The target is fructose-6-phosphate aldolase from Bacteroidota.

Target sequence (its residues carry no prefix): MYIIKVKGKAKIPDYIQLRDDNFVLIAYFRADRPLKNLDKYGLEGKEEALQEVINQLPFGKIQALDI

Starting antibody Fv (heavy chain H: and light chain L:, each numbered sequentially): VH: EVQLVESGGGLVQPGGSLRLSCAASGFTLSDFDTNWVRQAPGKGLEWVGEIYSRSLGGTTHYAESVKGRFTISRDDSKNSLYLQMNSLKTEDTAVYYCARLHVDYGTDDPDLRYEDPWGQGTTVTVSS VL: DIVMTQTPLSLSVTPGQPASISCKSSQSLGEDDDGPPLNWVLQKPGQSPQRLIYERSNRDSGVPDRFSGSGSGTDFTLKISRVEAEDVGVYYCMQHLRLTTFGQGTKLEIK

All structures and outcomes here are computed predictions, and none has been confirmed by experiment.

## Mutant 1: H:R113W

In CDR-H3, H:R113 lies against the target's V6 and hydrogen-bonds to the backbone of K7. What happens when it becomes tryptophan?

Prediction: The mutant ranks about level with the starting design, which remains the parent. The indole rests against K7 and G8, perhaps making up for the lost hydrogen bond.

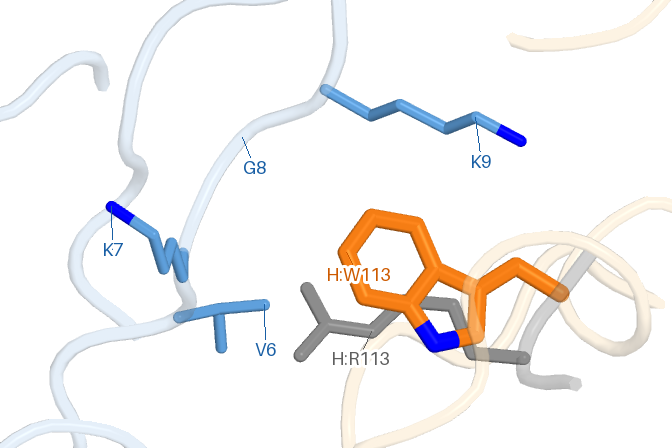
H:R113W near V6, K7, G8 and K9, with the old side chain gray, the new one orange and target residues blue. Dashes in these pictures mark polar contacts in a single prediction; some don't hold up in repeat predictions, and the text doesn't count them.

## Mutant 2: L:D33E

L:D33 in CDR-L1 forms a salt bridge with K36. Does lengthening it to glutamate matter?

Prediction: The ranking hardly moves, and the parent stays. Glutamate keeps the bridge and also reaches R33, so either acid seems to suit this basic loop.

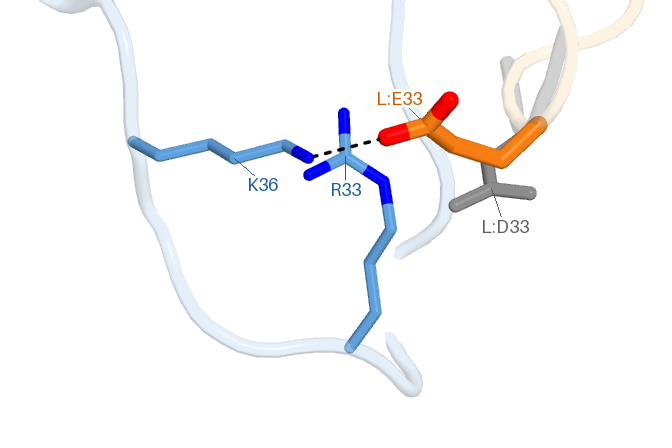
L:D33E beside target residues R33 and K36.

## Mutant 3: H:G106F, H:Y114T, L:P37V

In CDR-H3, H:G106 grazes G60, while H:Y114 leans on K9 and I12. In CDR-L1, L:P37 just reaches Y28. How do phenylalanine, threonine and valine fare in their respective places?

Prediction: This mutant ranks far better and becomes the parent. L:V37 settles against Y28, while H:F106 only skims G60 and H:T114 only skims K9. Elsewhere, L:P36 meets Y15 and L:R98 pairs its backbone with that of L25, although Y28 loses its hydrogen bond to H:Y105 and its contact with L:E55. A closer light-chain fit may contribute, but no replacement can be credited alone.

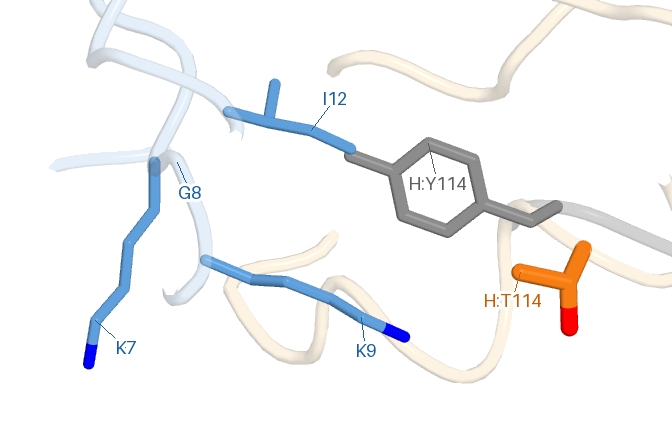
H:Y114T with target residues K7, G8, K9 and I12.

## Mutant 4: H:D116S

H:D116 in CDR-H3 has no lasting contact with the target. What does exchanging its charge for a serine hydroxyl do?

Prediction: The mutant is predicted to bind more tightly, and H:D116S is carried forward. Serine makes no lasting contact either, but L:E55 gains a hydrogen bond to Y28 while L:L99 leaves V24. The effect is presumably indirect, and the contacts do not establish its cause.

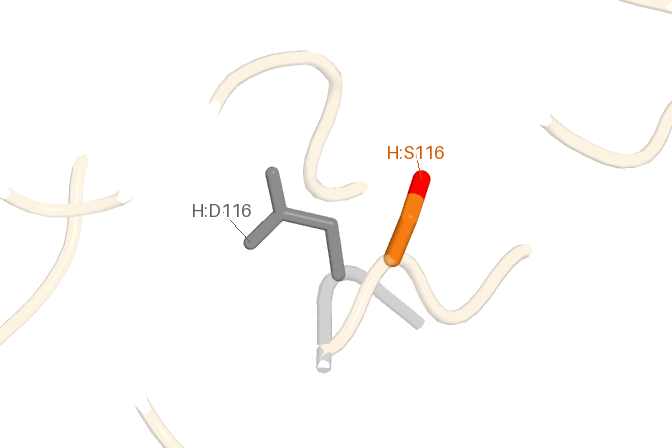
H:D116S, with no target residue close enough to be drawn.

## Mutant 5: L:P36Y

L:P36 in CDR-L1 sits against Y15 and Y28. How does a tyrosine fare between these aromatic neighbours?

Prediction: It ranks much like the parent and is not kept. L:Y36 adds contacts with I12 and P13 and a backbone hydrogen bond to Y28. However, H:Y105 parts from Y28 and L:D34 from Y15, so gains and losses may cancel.

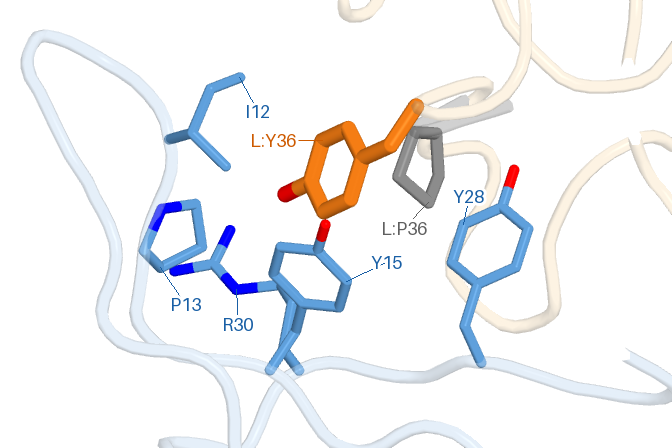
L:P36Y among target residues I12, P13, Y15, Y28 and R30.

## Mutant 6: H:F106G, H:P110E, L:P36R

In the current parent, H:F106 covers I4 and G60, the backbone of H:P110 in CDR-H3 hydrogen-bonds to K9, and L:P36 touches Y15 and Y28. What follows if they become glycine, glutamate and arginine?

Prediction: Binding is predicted to be weaker, so the parent stands. H:G106 has no steady contact and H:E110 only brushes K9, while L:R36 still touches both tyrosines. Uncovering the nonpolar I4 is a plausible cost, though it cannot be separated from the other changes.

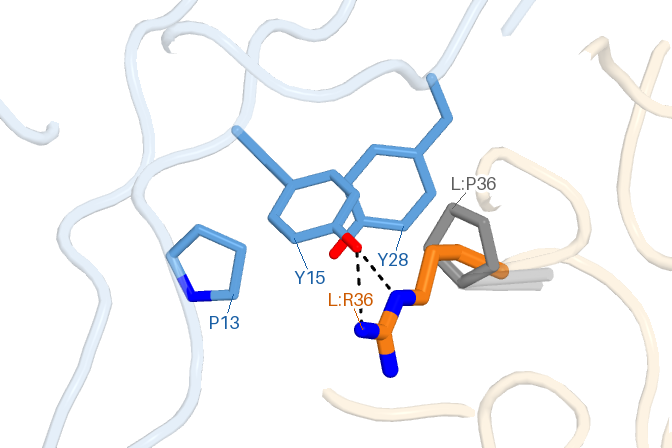
L:P36R with target residues P13, Y15 and Y28.

## Mutant 7: H:T114N, L:E55D

H:T114 lightly touches K9, and L:E55 in CDR-L2 hydrogen-bonds to Y28. What is the effect of asparagine and aspartate here?

Prediction: The pair ranks worse and is dropped. Neither new residue holds a target contact, and L:D34 loses Y15 while L:Y54 loses I12. Aspartate may be too short to reach Y28, but either replacement could account for the decline.

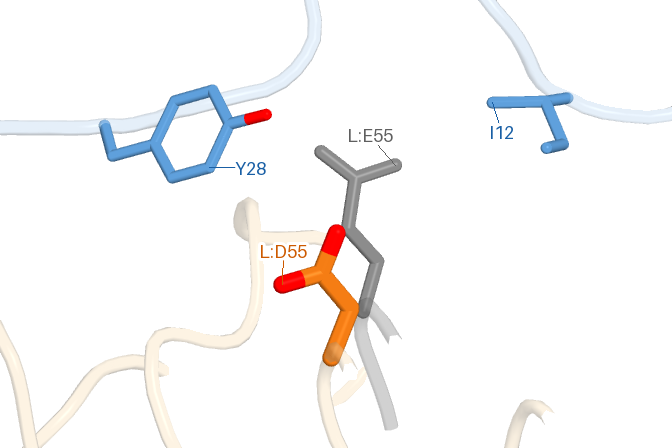
L:E55D near target residues I12 and Y28.

## Mutant 8: H:L56W, L:D34F, L:E55I

H:L56 in CDR-H2 contacts R19 and F23. L:D34 in CDR-L1 hydrogen-bonds to Y15 and touches R30, and L:E55 bonds to Y28. How does the interface respond to tryptophan, phenylalanine and isoleucine?

Prediction: The mutant is predicted to bind more weakly, leaving the parent in place. H:W56 adds I4 and I62, L:F34 adds P13 and Y28, and L:I55 meets I12. Yet the old side-chain hydrogen bonds to Y15 and Y28 disappear, as does that from H:T59 to the N22 backbone. The added nonpolar contact may not repay those losses.

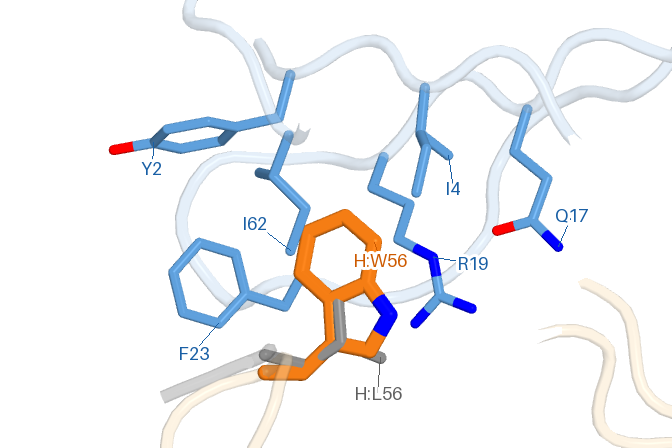
H:L56W among target residues Y2, I4, Q17, R19, F23 and I62.

## Mutant 9: H:Y52V

The ring of H:Y52 in CDR-H2 rests on F23 and V24. What if valine takes its place?

Prediction: This mutant ranks far worse and is set aside. H:V52 makes no steady contact, and a salt bridge gained between H:D111 and K9 does not compensate. Valine is hydrophobic, but apparently lacks the reach to cover this nonpolar patch.

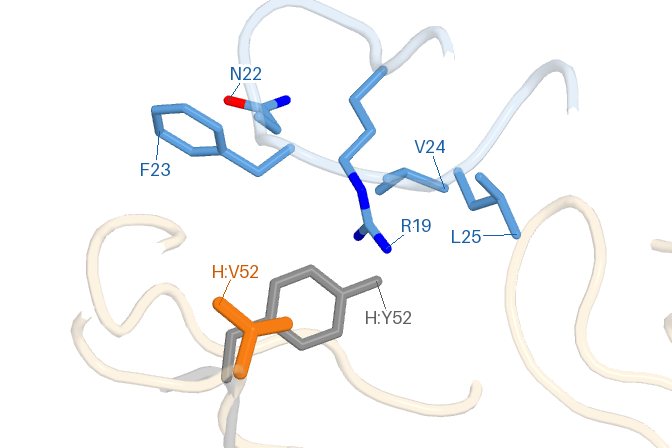
H:Y52V with target residues R19, N22, F23, V24 and L25.

## Mutant 10: H:F106H

H:F106 lies over I4 and G60. How does histidine, a smaller and more polar ring, compare?

Prediction: Histidine ranks worse, so the parent keeps phenylalanine. H:H106 merely grazes I4, and neighbouring H:Y105 slips from Q17 and Y28. New backbone hydrogen bonds in CDR-L1 do not offset this, suggesting that the surface around I4 prefers a nonpolar partner.

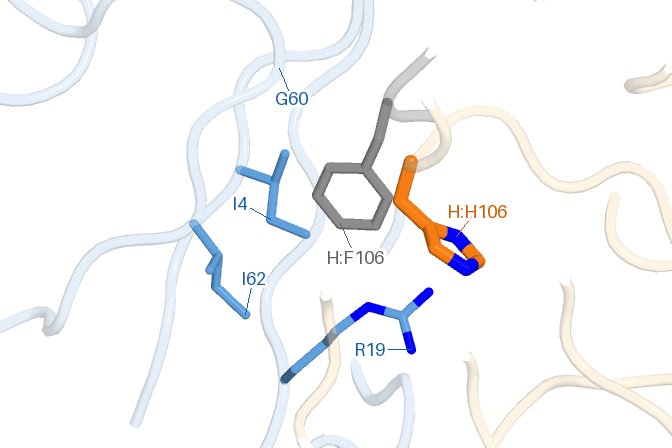
H:F106H near target residues I4, R19, G60 and I62.

## Mutant 11: H:T107Y, H:T114Y

In CDR-H3, H:T107 has no stable target contact and H:T114 just reaches K9. What do tyrosines at both positions do?

Prediction: There is little difference, and the parent is retained. H:Y114 regains K9 and I12, H:Y107 finds no partner, and H:Y105 loses Q17. This hints that removing the tyrosine at H:114 is not the main source of the gain in mutant 3.

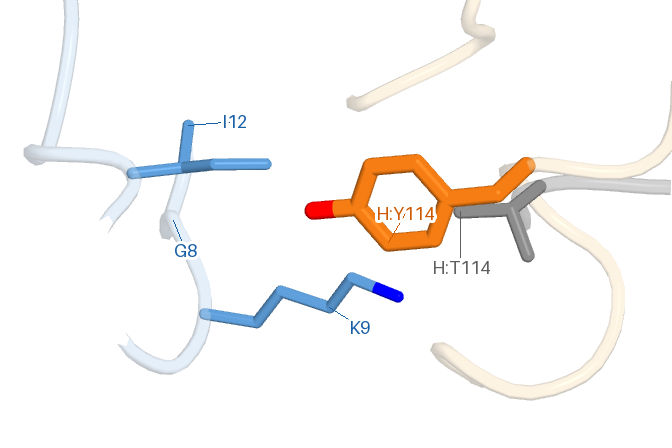
H:T114Y beside target residues G8, K9 and I12.

## Mutant 12: H:L56V, H:T114S, L:R98Y

H:L56 touches R19 and F23, H:T114 brushes K9, and L:R98 in CDR-L3 pairs backbone to backbone with L25. Where do valine, serine and tyrosine leave the design?

Prediction: It ranks worse, and none is kept. H:V56 trades R19 for I62, and H:S114 loses K9. L:Y98 preserves the backbone bond and adds I26. Shortening the heavy-chain residues may cost something, but the contacts give no clear explanation.

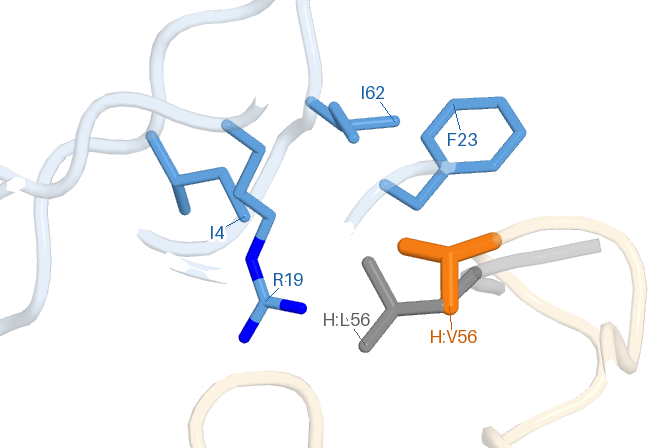
H:L56V with target residues I4, R19, F23 and I62.

## Mutant 13: L:P36M, L:N58Y

L:P36 lies against Y15 and Y28, and L:N58 in CDR-L2 against I12. What comes of enlarging them to methionine and tyrosine?

Prediction: Predicted binding is about unchanged, so the parent continues. Both keep their old partners, and L:M36 also reaches I12. Meanwhile L:Y54 loses I12 and L:E55 its bond to Y28, so contact seems mostly to be redistributed.

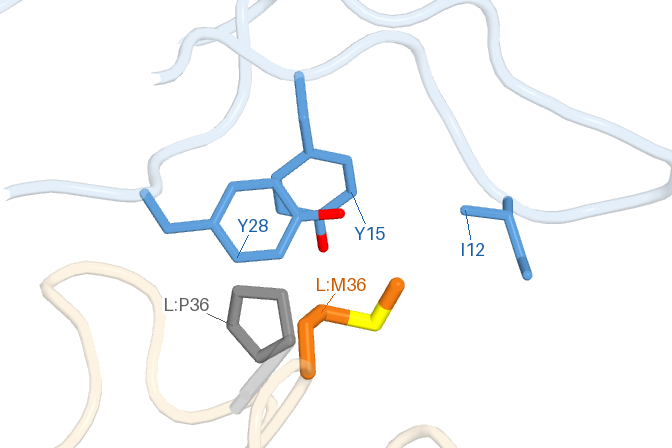
L:P36M near target residues I12, Y15 and Y28.

## Mutant 14: H:G57W, L:G35Y

H:G57 in CDR-H2 scarcely reaches F23, and L:G35 in CDR-L1 has no steady contact. What happens when these glycines become tryptophan and tyrosine?

Prediction: The mutant ranks better and takes over as parent. H:W57 covers F23 and I62. L:Y35 nestles against Y15 and Y28, and its backbone hydrogen-bonds to that of Y28. Both rings probably fill unused space beside hydrophobic surfaces, outweighing hydrogen bonds lost by H:T59, H:R113 and L:D34. Their separate shares are unknown.

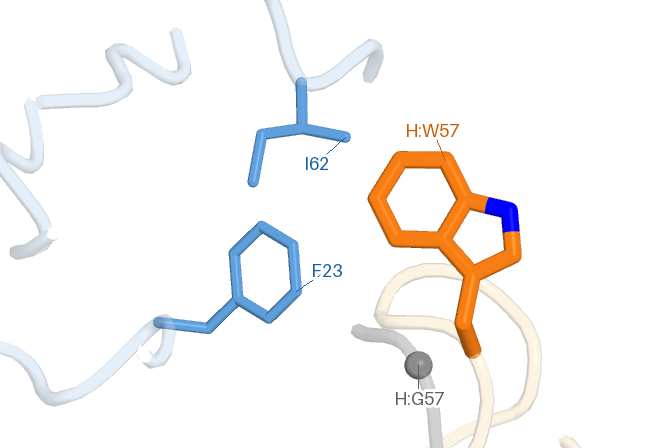
H:G57W beside target residues F23 and I62.

## Mutant 15: H:W57L, H:R113W, L:Y35G

H:W57 spans F23 and I62, H:R113 now rests on K9, and L:Y35 engages Y15 and Y28. How do leucine, tryptophan and glycine compare?

Prediction: Weaker binding is expected, and the parent holds. H:L57 keeps only F23, while H:W113 still meets K9. L:G35 retains the backbone bond but has no ring to lay against the tyrosines. Since H:R113W is neutral in mutant 1, the smaller residues at H:57 and L:35 are the likelier causes.

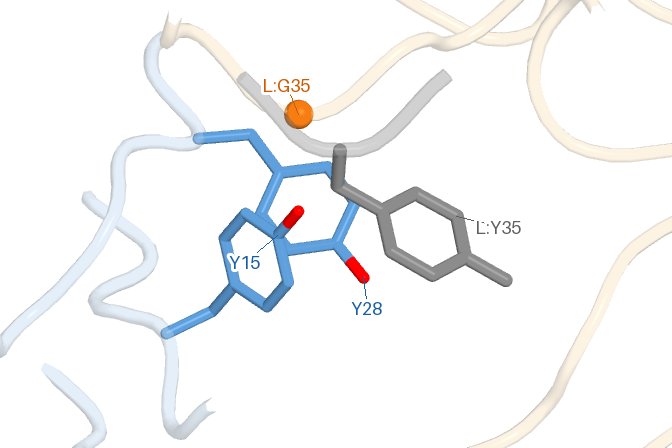
L:Y35G with target residues Y15 and Y28.

## Mutant 16: H:W57F

The indole of H:W57 contacts F23 and I62. Does a change to phenylalanine matter?

Prediction: The two rank about equally, and tryptophan stays. H:F57 reaches the same residues, so the smaller ring appears sufficient for this patch.

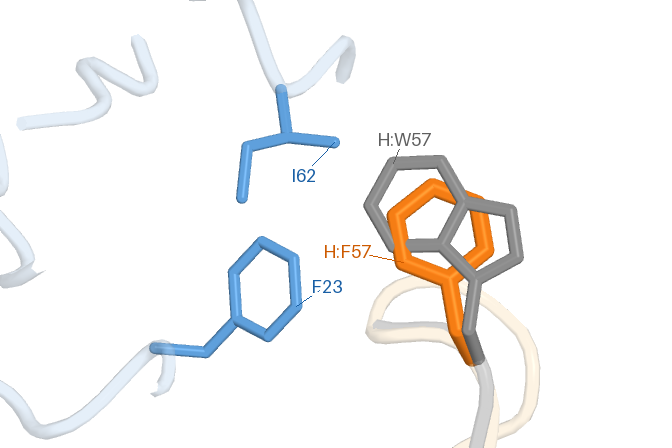
H:W57F near target residues F23 and I62.

## Mutant 17: H:F106L

H:F106 still sits on I4 and G60. What happens with leucine, which is nonpolar but has no ring?

Prediction: Leucine roughly ties with the parent and is not adopted. It holds I4, although its contact with G60 lapses and H:Y105 loses Q17. Set beside the histidine result, this suggests that hydrophobicity matters more here than aromaticity.

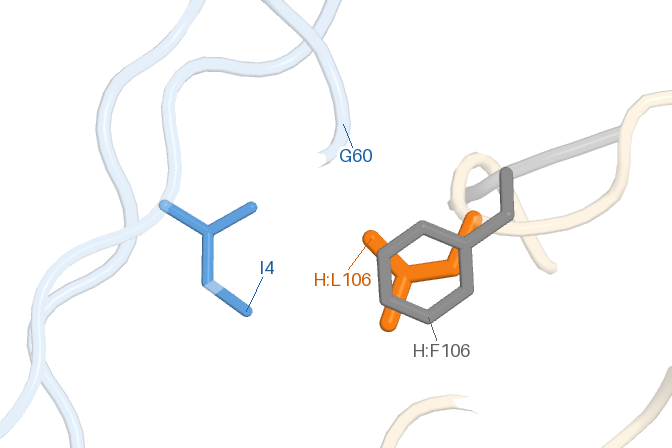
H:F106L beside target residues I4 and G60.

## Mutant 18: H:R113Q, L:L97F, L:L99F

H:R113 touches K9. In CDR-L3, L:L97 lies along L25 and I26, and L:L99 against V24. What results from glutamine at the first position and phenylalanine at the others?

Prediction: The combination ranks worse and is not kept. Each new side chain keeps the same partners, but L:R98 loses I26 and exchanges its backbone pairing with L25 for a different hydrogen bond. The bulkier rings may distort CDR-L3, though the lost charge at H:113 could also count.

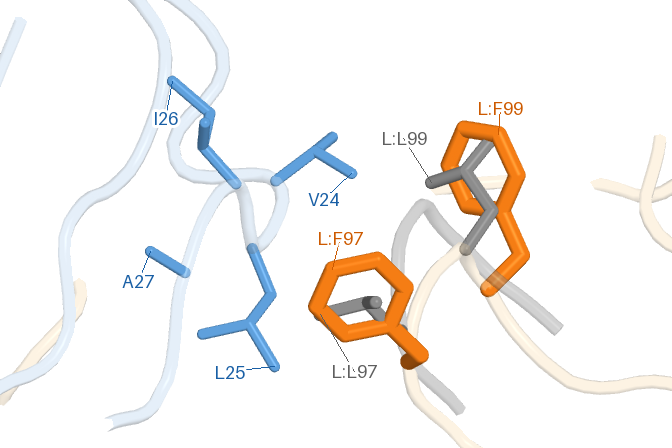
L:L97F and L:L99F with target residues V24, L25, I26 and A27.

## What the predictions favor

Mutant 14 is the best design overall and ranks far better than the start. It carries H:G57W, H:G106F, H:Y114T, H:D116S, L:G35Y and L:P37V.

Final sequence: VH: EVQLVESGGGLVQPGGSLRLSCAASGFTLSDFDTNWVRQAPGKGLEWVGEIYSRSLWGTTHYAESVKGRFTISRDDSKNSLYLQMNSLKTEDTAVYYCARLHVDYFTDDPDLRTESPWGQGTTVTVSS VL: DIVMTQTPLSLSVTPGQPASISCKSSQSLGEDDDYPVLNWVLQKPGQSPQRLIYERSNRDSGVPDRFSGSGSGTDFTLKISRVEAEDVGVYYCMQHLRLTTFGQGTKLEIK

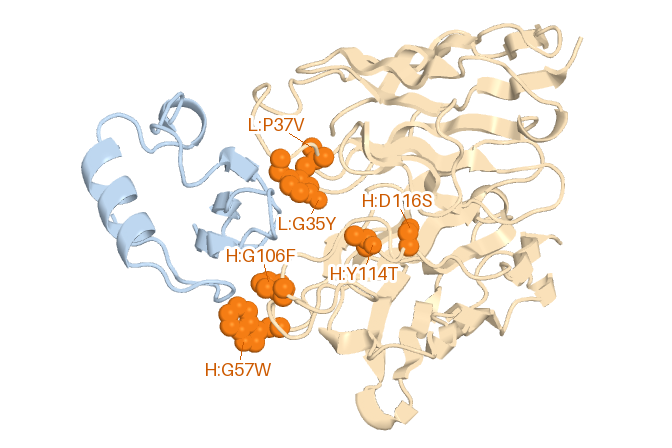
The whole final complex, with the target pale blue, the binder pale orange and side chains that differ from the start as orange spheres.

On the heavy chain, the predictions favor covering the target's F23, I62 and I4. That means tyrosine at H:52, tryptophan or phenylalanine at H:57, and a nonpolar residue such as phenylalanine or leucine at H:106. H:L56 beside R19 and I62, and H:Y105 beside Q17 and Y28, extend this surface. Serine is preferred to aspartate at H:116, apparently indirectly.

On the light chain, the favored design sets L:Y35 against Y15 and Y28 and includes L:V37, though neither is tested alone. Leucines at L:97 and L:99 line V24 to I26, while the backbones of L:35 and L:98 hydrogen-bond to Y28 and L25. Either acid suits L:33, near R33 and K36.

The predictions argue against shrinking H:52 to valine or placing a polar ring at H:106. With less certainty, because the replacements come in groups, they also discourage changing H:L56 or L:E55 and enlarging the CDR-L3 leucines. Extra contact around K9 and I12 brings no clear predicted gain.